Q: The target is a bacterial polymerase beta nucleotidyltransferase domain-containing protein: MNYQPYIDRLKKEKEKEKKLRANRRRRALEVAKELSTLLKNEFGAKKVYLFGSSLSNDTFYLHSDIDLGVEGIAPEKYLRALYEVNALHHGFKVDLIDLETCDDYLKRRILTKGREL

The starting binder is a nanobody: QVQLVESGGGLVQAGGSLRLSCAASGFTVSDYNIYWYRQAPGKEREWVAAIYKIGDSTEYADSVKGRFTISRDNAKNTVYLQMNSLKPEDTAVYYCYVFVGQGYWGQGTQVTVSA

Predicted complex (target, then binder):
Amino acid sequence: MNYQPYIDRLKKEKEKEKKLRANRRRRALEVAKELSTLLKNEFGAKKVYLFGSSLSNDTFYLHSDIDLGVEGIAPEKYLRALYEVNALHHGFKVDLIDLETCDDYLKRRILTKGREL
Amino acid sequence: QVQLVESGGGLVQAGGSLRLSCAASGFTVSDYNIYWYRQAPGKEREWVAAIYKIGDSTEYADSVKGRFTISRDNAKNTVYLQMNSLKPEDTAVYYCYVFVGQGYWGQGTQVTVSA
């Protein structure tokens, strides 16, 4: 029995899925940079961090979201900022964590393992 | 000056088709991600489609996937939204959007789908 056609099909499908994930991750990084600039320019953010699955091809899946941590947004502007980044989700759901109000464990993890934008 | 001008909206029966155009000036459409949004009366603006500069890859909201196609013509510096199999629920003002240092919106074009 010749299994080579099945093996070849599985390799082709695995490579296709890997390319799709890499392409979506690349788009997520571009969107994250756009959102970082928006947060800084329109909402007064001083620092914006990208964290979570977007940091690595190995952790980024086809349905992964964009996870942002932010410092410096005035409290009265935060809900508006959260709304605007999700209104402009560009095909991604955006989680926006206010580093000044989140729990200390999450804050420390974002500041140590995240990537400043 | 960055400017986006939408056109091609109108009244169409359910099941019909329209092609929207977004004519851009002040930037080159192939160098930026371009997005379509829509807003129905009394509802929040929602994302519809995106075309990315890298590889001309595209993404769509679930509600329009398979029916709408975003594309661009670099020679005309224009982005299109081909809308097929239109439903009354697609009735909205359609906007294109680009981020070039800041966000820019077009004026919008009305699409009305009658039952």

How does it sit?

A: Numbering each chain sequentially, the binder's CDR1, CDR2 and Phe99 meet the target's helical stretch from Arg24 to Leu38. Framework residues Tyr37, Trp47 and Trp105 cover the target's loop around Leu88 and His90. All structures and binding changes here are computed predictions, not measurements.

Q: In CDR3, Phe99 lies against the target's Glu34, Thr37 and Leu38. What happens to predicted affinity with F99M?

A: Predicted affinity holds steady. Methionine loses Thr37 but keeps the other two, so a flexible hydrophobic chain seems an adequate stand-in. The starting design remains the template.

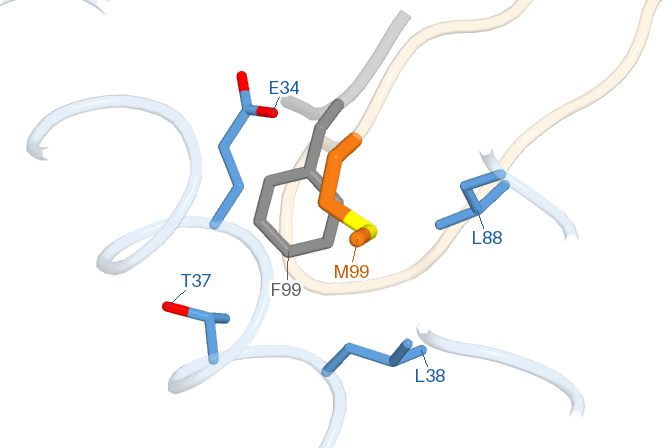
F99M near target Glu34, Thr37 and Leu38, with old side chains gray, new ones orange and the target blue. In every panel, a dashed line is a polar contact in that particular model; only those that persist from model to model count as bonds in the text.

Q: Would N33Q, Y97S and F99Y together be expected to raise or lower binding? Besides Phe99's contacts, Asn33 hydrogen-bonds to target Glu30 and Glu34, and Tyr97 rests on target Leu88.

A: Lower it, most likely. The complex cannot be modelled reliably, and no single substitution can be blamed.

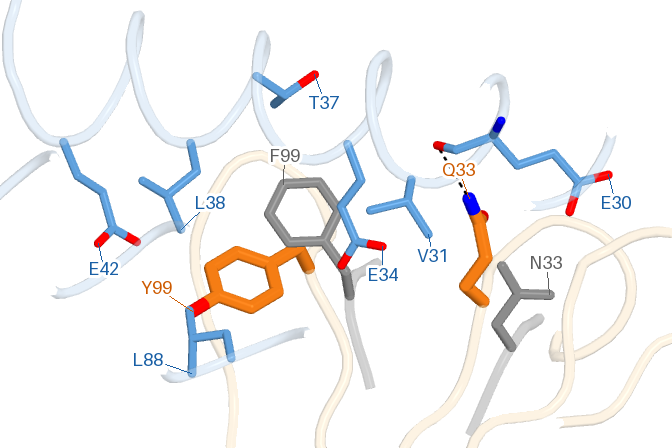
F99Y and N33Q near target Glu30, Glu34 and Leu38.

Q: Tyr52 in CDR2 leans on the target's Arg27. Would skipping Y52F mean missing a better predicted binder?

A: Yes, it is predicted to bind better and becomes the template. Phenylalanine keeps Arg27 and adds target Val31. Shedding the hydroxyl probably suits that nonpolar patch.

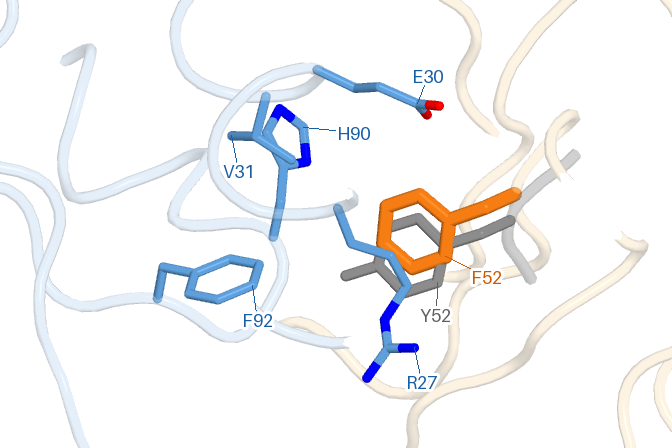
Y52F near target Arg27 and Val31.

Q: Tyr35 now hydrogen-bonds to target Glu34, Lys53 grazes Glu30, and Gly101's backbone bonds to Asn41. What do Y35W, K53I and G101A do?

A: Predicted affinity falls sharply, with no dependable pose. Tryptophan may be too bulky, but this trial cannot separate the three.

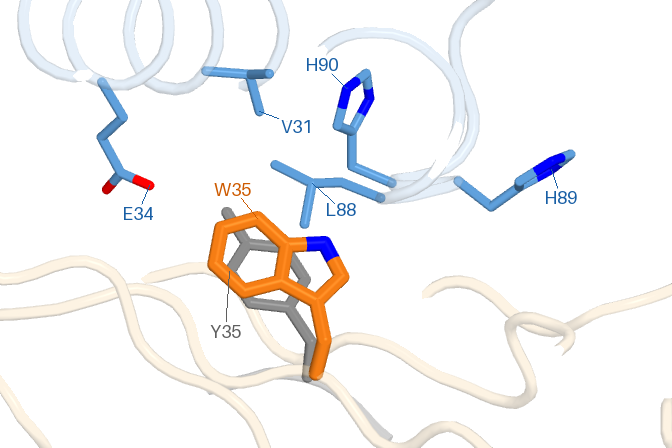
Y35W near target Glu34 and His90.

Q: Are Y35I, K53S and G103A predicted to raise or lower binding? They alter two of the same positions, plus a glycine that skims target Glu42.

A: Lower it greatly, most likely, and the placement is uncertain. Isoleucine cannot make Tyr35's hydrogen bond, which may contribute.

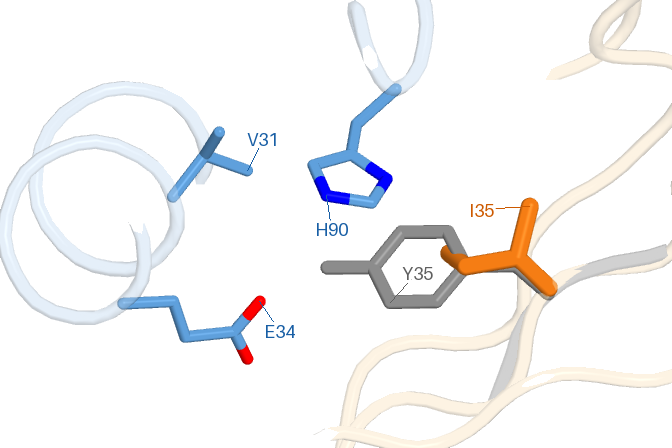
Y35I, overlaid on the template's pose, near target Val31, Glu34 and His90.

Q: F52N, F99N and G101S replace both rings on the target's helix and the glycine bonded to its Asn41. Would dropping this trial cost anything?

A: No, predicted binding declines steeply. No reliable pose emerges, though two small amides would plausibly cover the helix poorly.

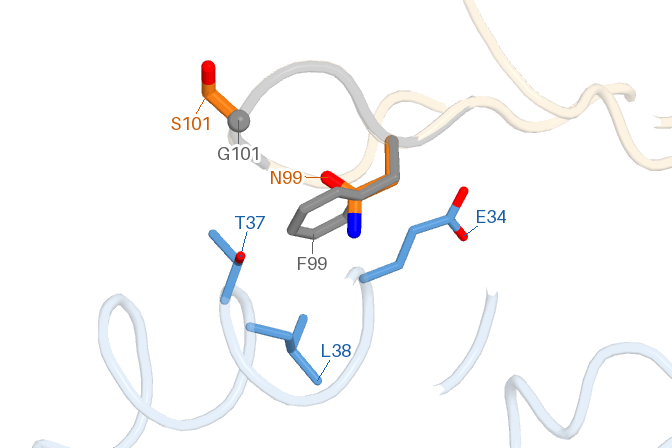
F99N and G101S, overlaid on the template's pose, with target Glu34, Thr37 and Leu38.

Q: What happens with F52E alone, replacing the ring on target Arg27 and Val31?

A: Predicted affinity plunges, leaving no trustworthy pose. An acid might pair with Arg27, but it probably suits neither Val31 nor the target's nearby Glu30.

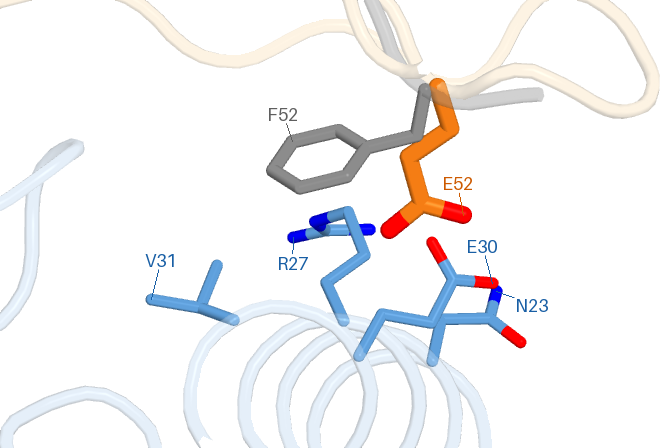
F52E, overlaid on the template's pose, near target Arg27, Glu30 and Val31.

Q: Which way would Y35W, F52Y and G101L be expected to move binding? The old residues meet target Glu34, Arg27 and Val31, and Asn41, respectively.

A: Far down, most likely, with the pose unresolved. Tyr52 was tolerated at the start, so suspicion falls more on the other two.

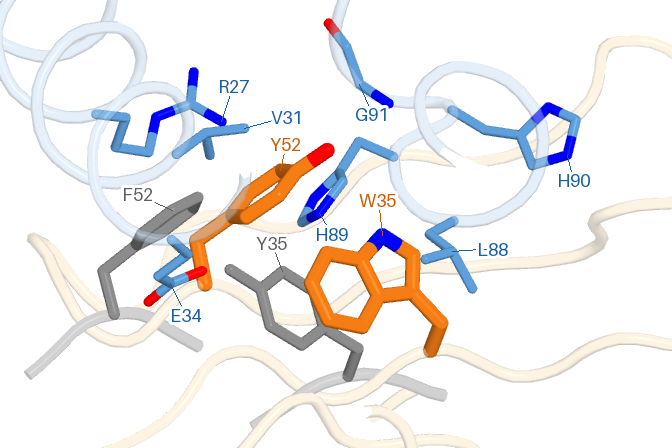
Y35W and F52Y near target Arg27, Val31 and Glu34.

Q: F52D puts a shorter acid in place of the ring on target Arg27 and Val31. Would I miss anything without it?

A: No, expected binding is far weaker, and the binder has no clear placement. As with glutamate, losing the nonpolar ring is the likely cost.

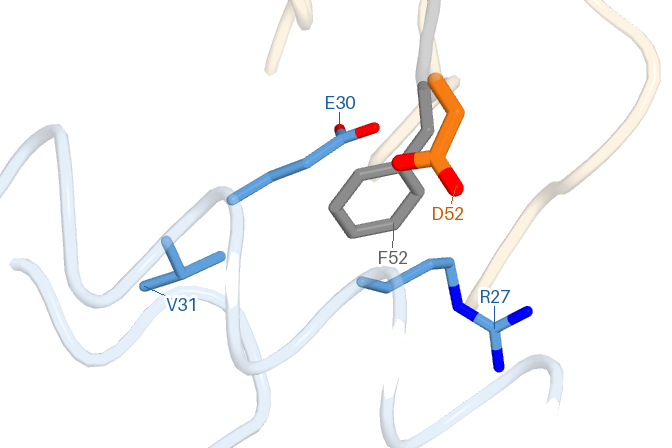
F52D, overlaid on the template's pose, near target Arg27, Glu30 and Val31.

Q: Tyr97 covers target Leu88. What does Y97K do to computed affinity?

A: Predicted affinity falls. The pose is uncertain, but a charged, flexible chain is presumably a poorer partner for leucine than a flat ring.

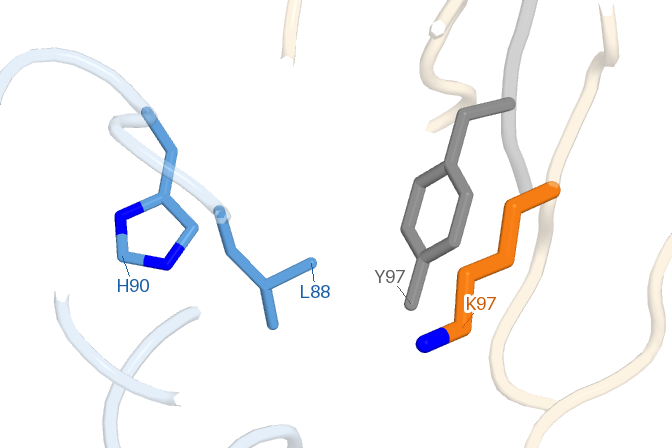
Y97K near target Leu88 and His90.

Q: Would N33Y, Y97R and F99Q be expected to raise or lower binding? Asn33 bonds to target Glu34, while the two rings cover Leu88 and the helix.

A: Lower it greatly, most likely. Without a credible pose, the loss of two CDR3 rings is only a suspected cause.

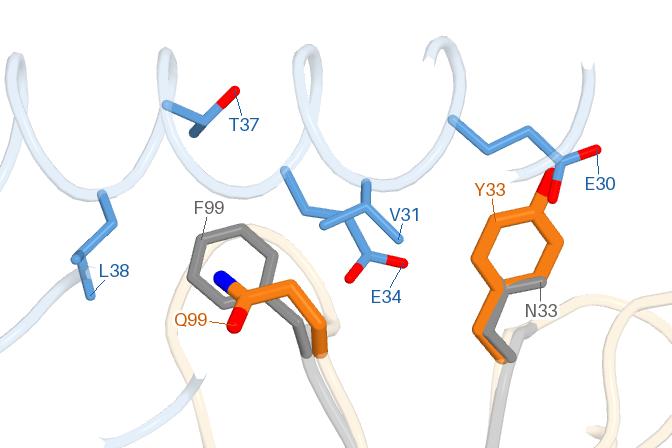
F99Q and N33Y, overlaid on the template's pose, near target Glu30, Glu34 and Leu38.

Q: Gly101 meets target Asn41 through its backbone. Would skipping G101K mean missing a better predicted binder?

A: Yes, it is predicted to bind far better and becomes the template. The backbone bond persists. Binder Tyr35 settles against target Glu34, and binder Tyr37 trades a hydrogen bond to Leu88's backbone for bonds to those of Ala87 and His90. The lysine side chain gains no contact that explains this; it may shift the loop or complement nearby acidic residues.

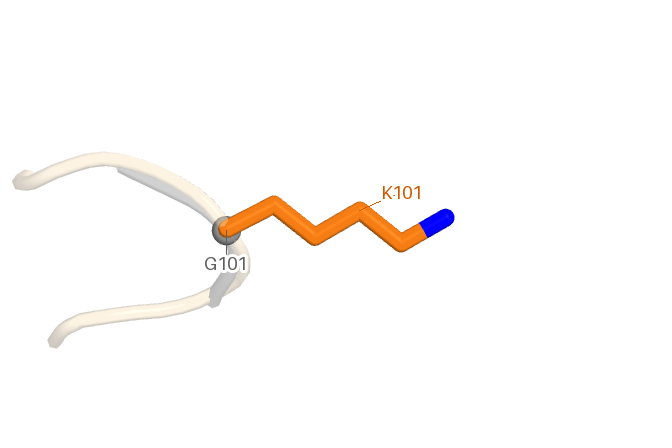
G101K, with no target residue close enough to draw.

Q: Binder Glu59 forms salt bridges with target Arg24 and Arg27. What happens with E59N?

A: Predicted affinity falls sharply. Asparagine only brushes those arginines and the target's loop, probably because it lacks both the charge and the reach.

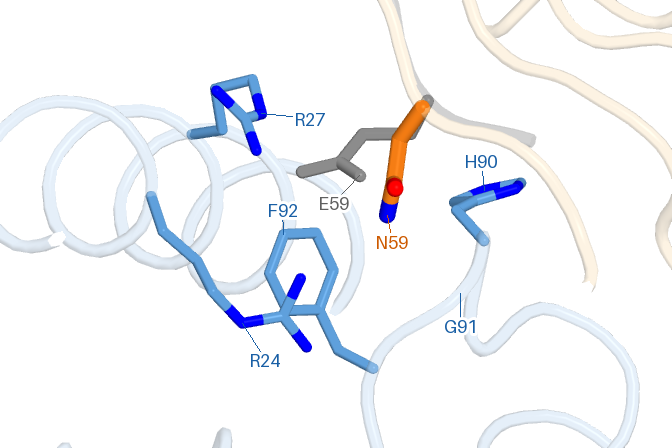
E59N near target Arg24 and Arg27.

Q: Are D31N, I54S and Q102R predicted to raise or lower binding? Ile54 grazes target Glu30, and the other two have no lasting contact.

A: Raise it, most likely, and all three join the template. Ser54 and Asn33 gain hydrogen bonds to Glu30, while Lys53 swaps its salt bridge there for simple contact. Arg102 skims target Glu42, and Asn31 stays clear. More donors and less negative charge may suit this acidic surface, but no substitution earns individual credit.

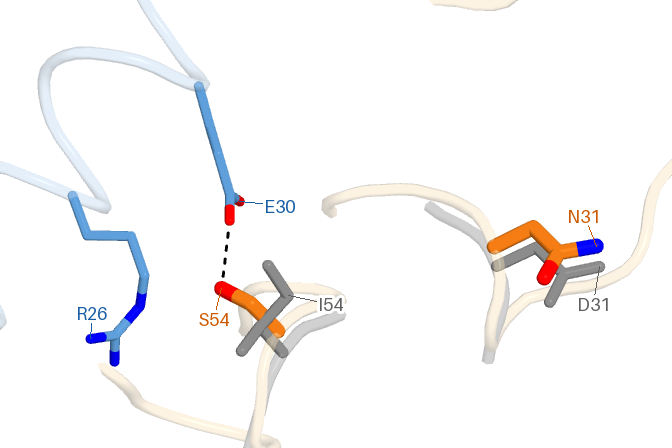
I54S and D31N with target Arg26 and Glu30.

Q: Tyr35 bonds to target Glu34 and presses against both it and His90. Is anything lost by dropping Y35S?

A: No, predicted binding declines. Serine bonds to His90 but loses Glu34, and binder Tyr37 loses its hold on the His90 side chain. The larger ring apparently bridges helix and loop as serine cannot.

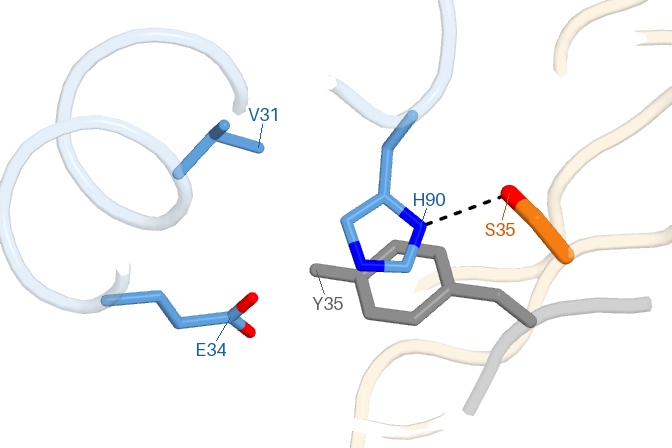
Y35S near target Glu34 and His90.

Q: What do T58M, Y97K and R102N do? Thr58 brushes target Arg27, Tyr97 now covers Leu88 and His90, and Arg102 skims Glu42.

A: Predicted affinity falls sharply. Met58 has no lasting contact, Asn102 just reaches target Asn41, and Lys97 only grazes Leu88. Binder Tyr37 loses its backbone bonds to the loop. Y97K already fared poorly alone, so it probably contributes.

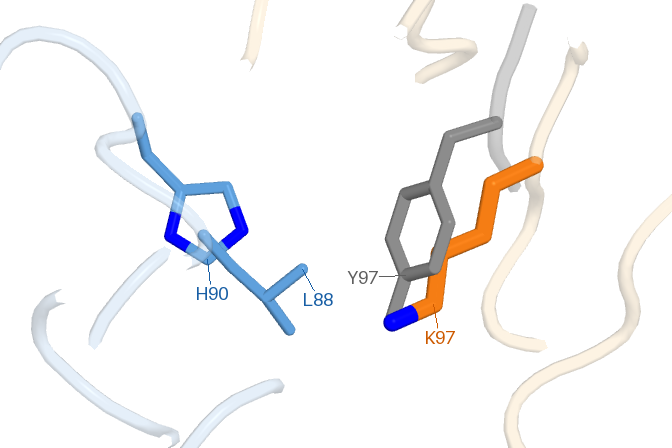
Y97K near target Leu88 and His90.

Q: Would F52S be expected to raise or lower binding, replacing the ring on target Arg27 and Val31 with something small and neutral?

A: Lower it greatly, most likely, with no reliable pose. Serine is uncharged, which suggests the missing ring mattered for the acids too.

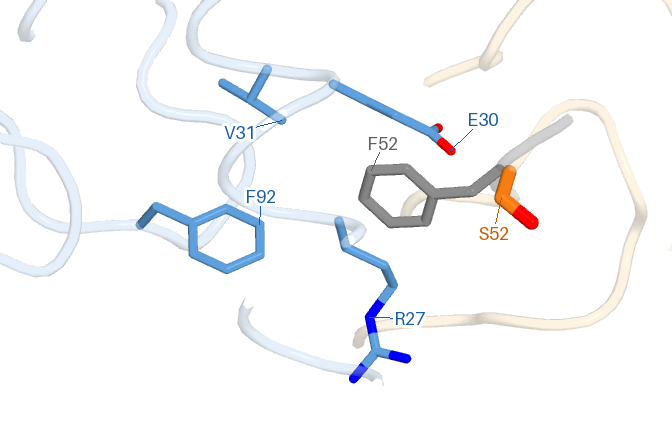
F52S, overlaid on the template's pose, near target Arg27 and Val31.

Q: Ser57 touches target Arg27, Tyr97 covers Leu88 and His90, and Lys101 bonds to Asn41. Would skipping S57G, Y97Q and K101Q forfeit a better predicted binder?

A: No, expected binding declines steeply. Gln101 keeps the backbone bond, but Gly57 loses Arg27 and Gln97 hardly reaches Leu88. Binder Tyr37 again loses its backbone bonds, hinting that Tyr97 supports it, though any of the three could matter.

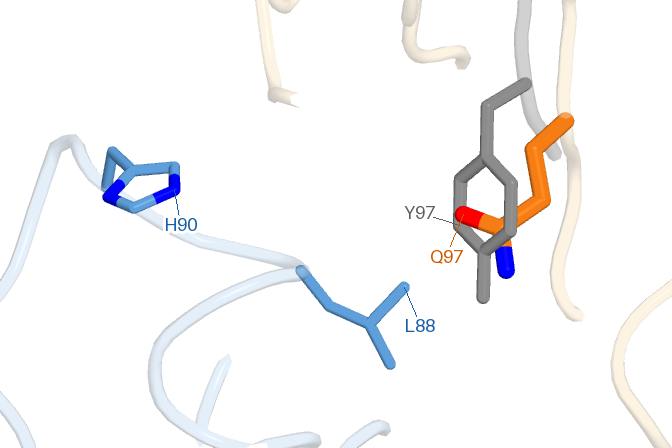
Y97Q near target Leu88 and His90.

Q: What happens with N33G, V100I and R102Q? Asn33 bonds to target Glu30 and Glu34, Val100 has no lasting contact, and Arg102 skims Glu42.

A: Predicted affinity falls. Glycine loses both hydrogen bonds, while contacts at the other two positions change little. The missing amide is the likeliest cause, though it is not isolated.

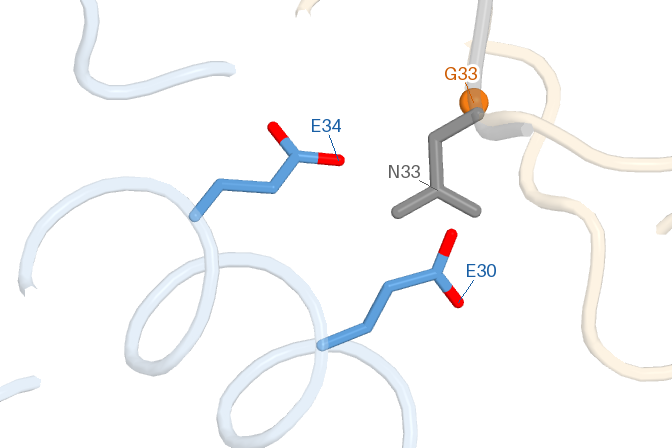
N33G near target Glu30 and Glu34.

Q: Which design is best overall?

A: The template carrying D31N, Y52F, I54S, G101K and Q102R has a confidently modelled interface and is predicted to bind far better than the start: QVQLVESGGGLVQAGGSLRLSCAASGFTVSNYNIYWYRQAPGKEREWVAAIFKSGDSTEYADSVKGRFTISRDNAKNTVYLQMNSLKPEDTAVYYCYVFVKRGYWGQGTQVTVSA

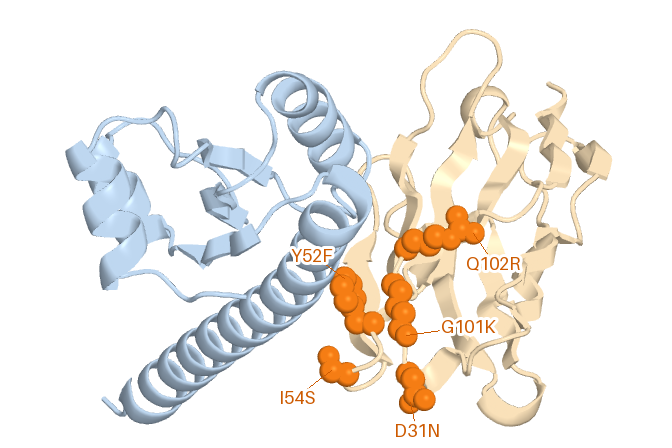
The final complex, with the target pale blue, the binder pale orange and changed side chains as orange spheres.

Q: What does this target want from a binder?

A: Along the helix, the predictions favor Phe52 against target Arg27 and Val31, acidic Glu59 for Arg24 and Arg27, and a hydrophobic residue at 99, phenylalanine or methionine, against Leu38. Donors such as Asn33 and Ser54 appear to suit target Glu30 and Glu34, and Lys101 brings a large modelled gain for unclear reasons.

At the target's Leu88 and His90 loop, they favor aromatic cover from Tyr35, Tyr97 and the unvaried framework residues Tyr37, Trp47 and Trp105. They disfavor small polar or acidic residues at 52, asparagine at 59, serine at 35, and trading the ring at 97 for lysine or, probably, other polar side chains.